Engineer: How can a small helical protein grip a surface that mixes greasy patches with charged side chains and polar loops? The target is a nitroreductase family deazaflavin-dependent oxidoreductase from Gammaproteobacteria.

Target: MRLPESFIRLMNPIIYLVLATPLRFFFVRTLLALRVLGRATGRSITTPLRFEKSGDAVRCFTSVDTFWWRNVKAAKEVQLLIRGQWYRASAQVTSDDPDVLRPALEHMLRIYPQDAAYQNIRMIAGKPHPDDLQAAARRAVLVDFTLLSA

Starting 92-residue minibinder: SEEKLTAEQAFEALLFLLFKAVASGKISTEEAAEILKDIVEVFGKEKGDRELVVKAVNAKVFGGDPEPIKKLLKKAKPSSKLRKILKLLINV

Analyst: It must cover the hydrophobic groups while giving buried polar groups partners. The binder's first helix makes most of the initial contacts, helped by its second and third. All structures and binding outcomes here are computed, with no experiment behind them.

Engineer: Do the binder mutations E3W, F11H and L15V cost us any binding?

Analyst: Yes, the predicted loss is large. E3 lies against target A125, F11 against target L23 and F27, and L15 against F27. The variant has no reliable placement; thinning that hydrophobic cover may contribute.

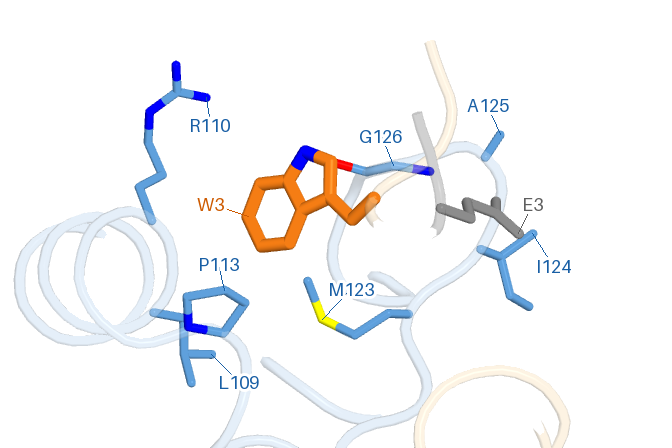
E3W near target A125 and G126, with the old side chain gray, the new one orange and target residues blue. Throughout, dashed lines are the polar contacts of just the one model drawn; the discussion ignores those that don't recur across predictions.

Engineer: Is binding preserved with A13V and F19Y?

Analyst: No, it's predicted to fall sharply. A13 sits against target Q114, and F19 against target I14 and P48. Added branching or a buried hydroxyl could interfere, but the variant's pose is too uncertain to tell.

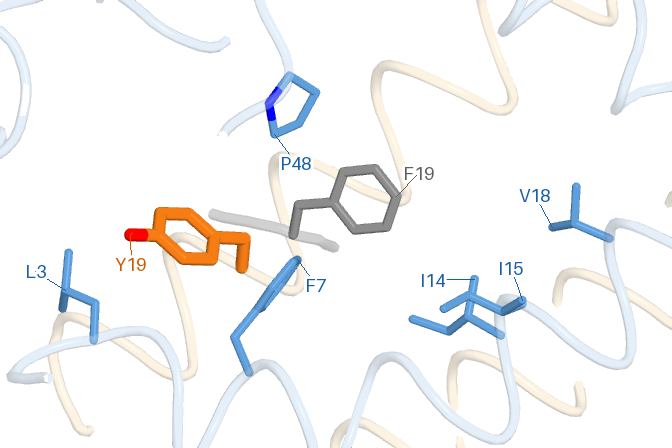
F19Y with target I14, V18 and P48.

Engineer: If the binder carried F19K, A32Y and V61F, would binding get stronger?

Analyst: No, it's expected to weaken, with no dependable pose. Lysine brings charge to F19's greasy site. Rings replace A32, which has no steady contact, and V61, whose backbone hydrogen-bonds to target M123.

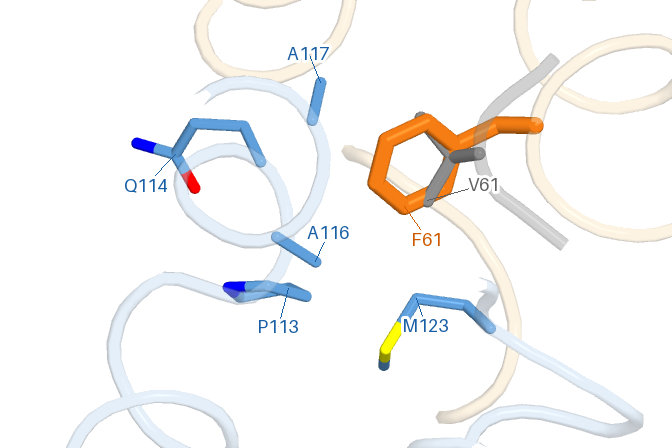
V61F with target A117 and M123.

Engineer: Tighter or looser after E3I and E12I?

Analyst: Much looser in the prediction, and the docking is unresolved. E12 forms a salt bridge with target R50 and a hydrogen bond to target Q114. Isoleucine can make neither, a plausible cause.

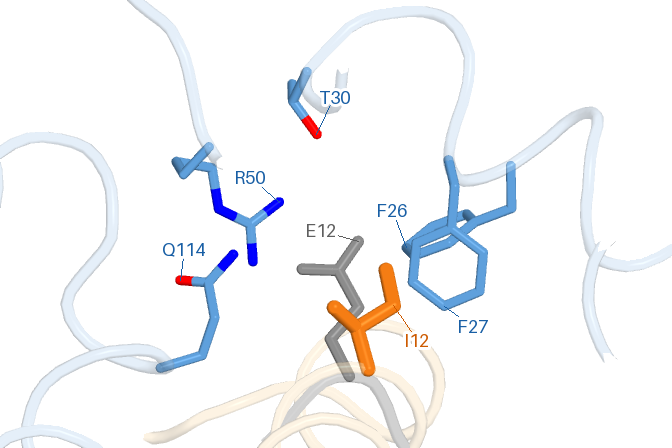
E12I, overlaid on the baseline pose, with target R50 and Q114.

Engineer: Tell me what E3D with E12K does to affinity.

Analyst: It lowers predicted affinity greatly, leaving no trustworthy pose. E3D keeps its charge, whereas E12K would face target R50 with a like charge, making it the likelier culprit.

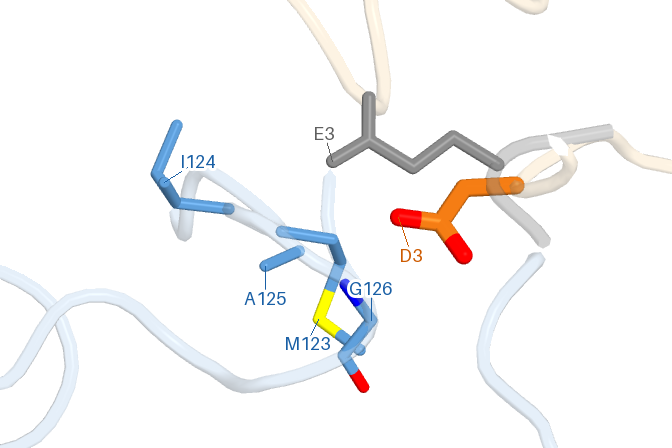
E3D, overlaid on the baseline pose, with target A125 and G126.

Engineer: Is F11I with K20F a gain, a loss or neutral?

Analyst: A predicted loss, with placement uncertain. F11I removes the ring beside target L23 and F27. K20 rests on target Y118 and hydrogen-bonds to target N120; phenylalanine's side chain has no polar group to offer.

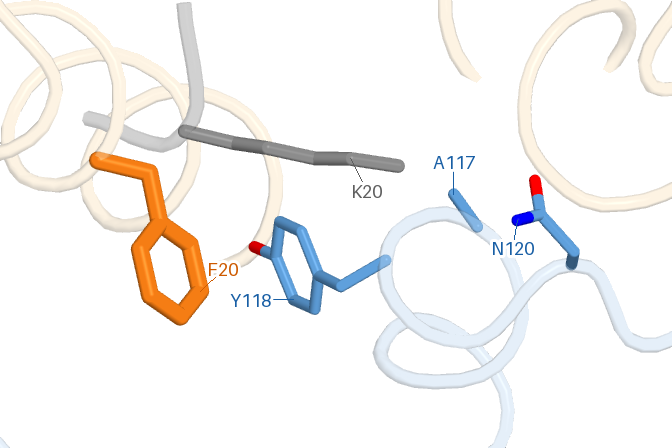
K20F with target Y118 and N120.

Engineer: Do D49E and G63S cost anything?

Analyst: No, modelled binding holds. Both lie in the third helix, initially without steady contacts. E49 stays clear, S63 grazes target I124, and binder V61 settles against target M123. The baseline remains the starting design.

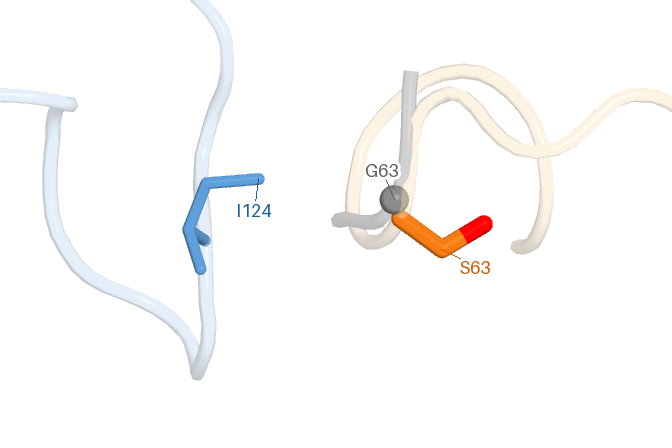
G63S with target I124.

Engineer: Does binding survive L36Y and V61W?

Analyst: It's predicted to drop steeply, with no settled pose. L36, on the second helix, meets target I14 and L17, while V61 pairs with target M123's backbone. Large rings may crowd either spot.

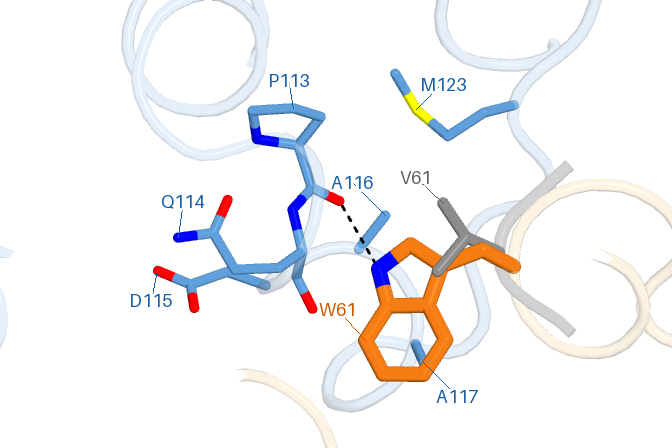
V61W with target A117 and M123.

Engineer: Would F19Q and A32L strengthen binding?

Analyst: No, the prediction is weaker. Q19 keeps target I14 but trades P48 for M11, and L32 newly reaches I14. A polar amide among hydrophobic neighbours may outweigh that extra contact.

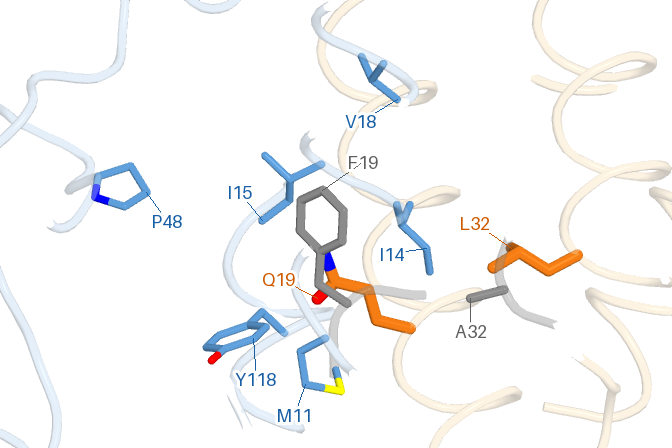
F19Q and A32L with target M11, I14 and P48.

Engineer: Tighter or looser with A13K, F16Y and K20A?

Analyst: Far looser, as computed, and no pose is convincing. The variant puts a long lysine beside target Q114, adds a hydroxyl where F16 meets target L31 and Y118, and removes K20's bond to target N120. Any could matter.

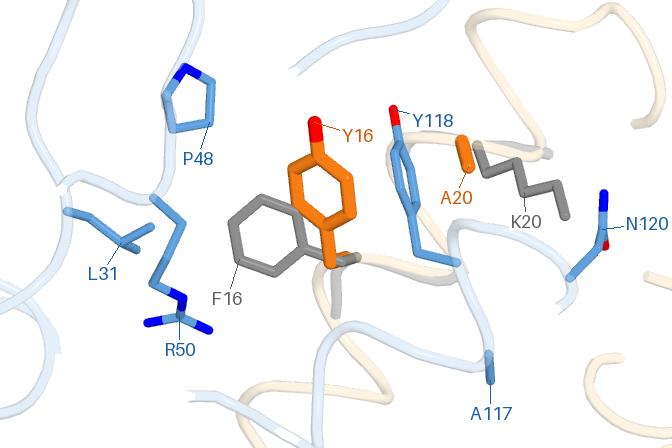
F16Y and K20A, overlaid on the baseline pose, with target L31, Y118 and N120.

Engineer: What do K20M and F62M do to affinity?

Analyst: They lower it substantially in the model, which cannot place the binder reliably. Methionine lacks both K20's amine, which bonds to target N120, and F62's flat ring, which lies against target M123.

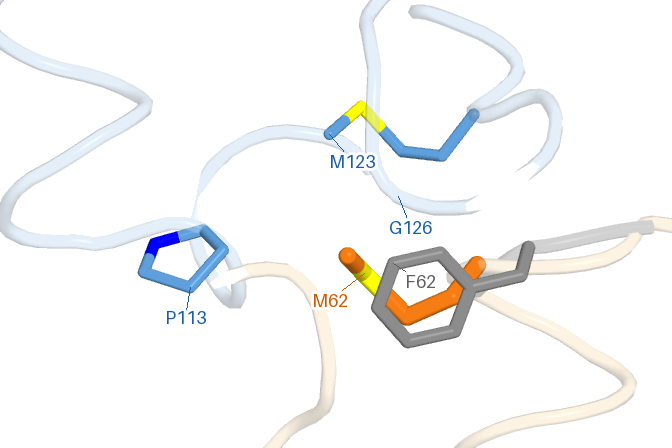
F62M with target P113 and M123.

Engineer: How would you label E12R, F19Y and V92L?

Analyst: A large predicted loss, without a credible pose. V92 has no steady contact. Arginine reverses the charge facing target R50, and tyrosine again adds a hydroxyl near target I14, so there are competing explanations.

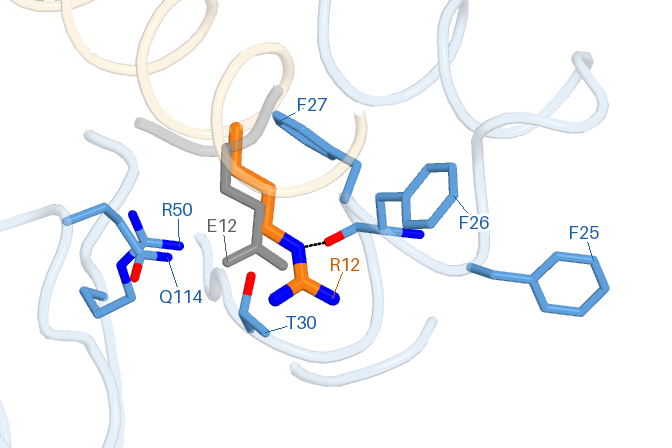
E12R with target R50 and Q114.

Engineer: Is there a cost to F19V and K20Y?

Analyst: No, predicted binding improves, and this becomes the baseline. V19 only brushes target M11, I14 and T47. Y20 keeps target Y118 and exchanges the N120 hydrogen bond for one to target D65. Binder F16 gains target L49, L17 shifts from target A117 to Y118, and A23 reaches target T66. Tyrosine may suit because it combines a ring with a polar tip, though neither mutation is tested alone.

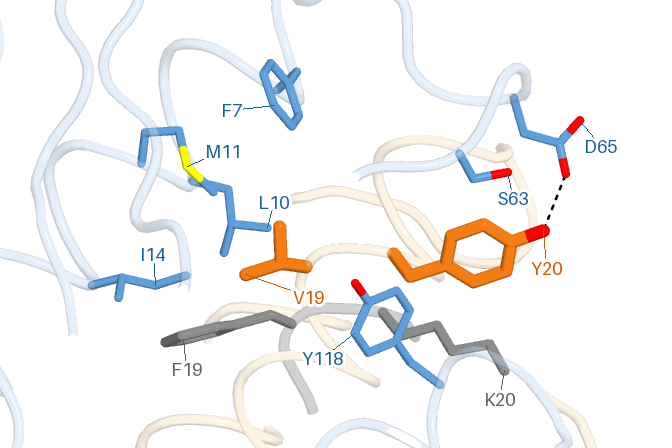
K20Y and F19V with target I14, D65 and Y118.

Engineer: Is binding preserved when L18K and V92A are added?

Analyst: No, it's heavily reduced in the prediction, and the pose is uncertain. L18 has no steady target contact, and V92 now bonds to target N120 through backbone, which alanine retains. Contacts don't explain this; lysine might disturb the binder's own core.

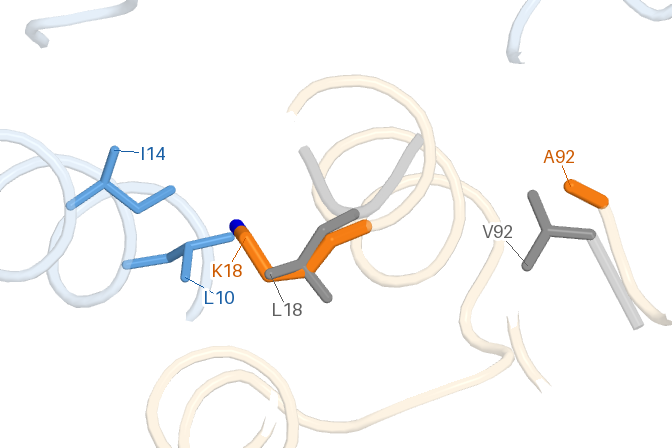
V92A and L18K, overlaid on the baseline pose, with target L10 and I14.

Engineer: Would E3D, F16L and S24M make binding stronger?

Analyst: Yes, it's predicted to strengthen, and all three join the baseline. M24 reaches target D65, where serine had no steady contact. L16 keeps target L31 and Y118 but releases P48 and L49. D3 only skims target A125 and G126, losing E3's hydrogen bond to the G126 backbone. Methionine's reach may help, but the credit is shared.

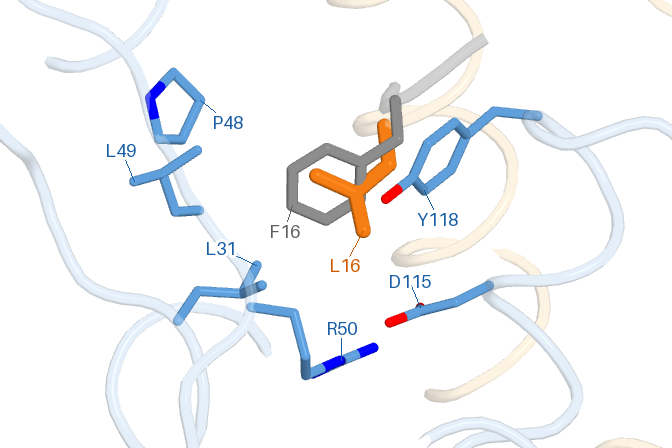
F16L with target L31, P48 and Y118.

Engineer: Tighter or looser after F11H and A33L?

Analyst: Much looser, by prediction, with no firm placement. Histidine makes the contact with target L23 more polar, and leucine adds bulk where A33 just reaches target I14. Either could be disruptive.

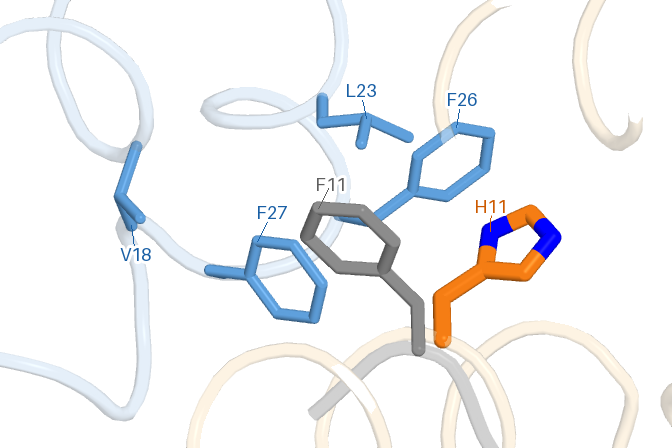
F11H with target L23 and F27.

Engineer: And the effect of Q9N and K37V on affinity?

Analyst: A steep predicted drop, with the pose in doubt. Q9 lies against target Q114, and K37 makes no steady contact. That hardly explains it, though both replacements favor helices less.

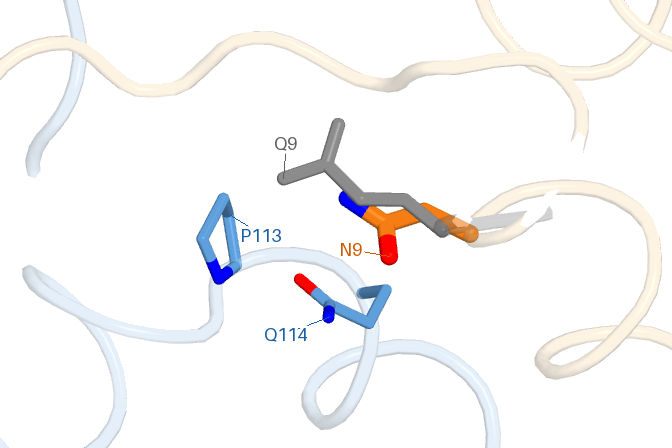
Q9N, overlaid on the baseline pose, with target P113 and Q114.

Engineer: Gain, loss or neutral for A23N and F62Y?

Analyst: A predicted gain, and both are kept. A23 touches only target T66. N23 adds a hydrogen bond to target T47, contact with F67 and W68, and a backbone hydrogen bond with F67. Y20 now hydrogen-bonds to target S63 and touches T66, while Y62 keeps phenylalanine's contact with target M123. The network around N23 is the likelier cause, though it isn't isolated.

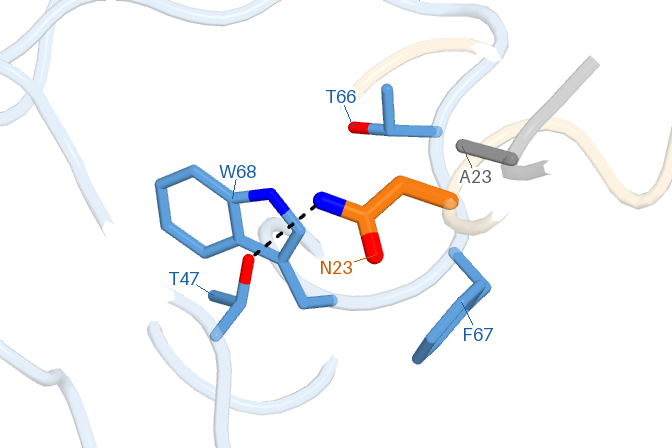
A23N with target T47, T66, F67 and W68.

Engineer: Which design is best overall?

Analyst: That variant, carrying E3D, F16L, F19V, K20Y, A23N, S24M and F62Y. Its predicted binding is far better than the start's, and its modelled interface is confident.

Final design: SEDKLTAEQAFEALLLLLVYAVNMGKISTEEAAEILKDIVEVFGKEKGDRELVVKAVNAKVYGGDPEPIKKLLKKAKPSSKLRKILKLLINV

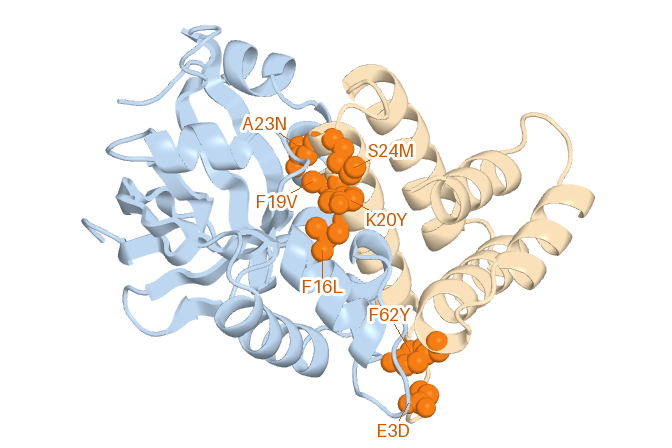
The final complex, with the target pale blue, the binder pale orange and changed side chains as orange spheres.

Engineer: So what does this target want from a binder?

Analyst: The predictions favor a first helix that matches each patch's chemistry. Its hydrophobic side chains are F11 against target L23, L15 against V18, L16 against L31 and Y118, and a compact V19 against I14 and P48. Acidic E12 pairs with target R50 and Q114. Binder Y20, N23 and M24 engage the target stretch from S63 to W68, offering a hydroxyl-bearing ring, a small amide and a long flexible chain.

Support comes from binder L36 against target I14 and L17, V61 and an aromatic residue 62 at target M123, and D3 bonding to the backbone of target A125 and G126.

The predictions disfavor variants that remove the acid at binder position 12, replace the ring at 11, put polar groups at 19, place large rings at 36 or 61, or add charge at 18. Because mutations come in groups, each of these preferences is an inference.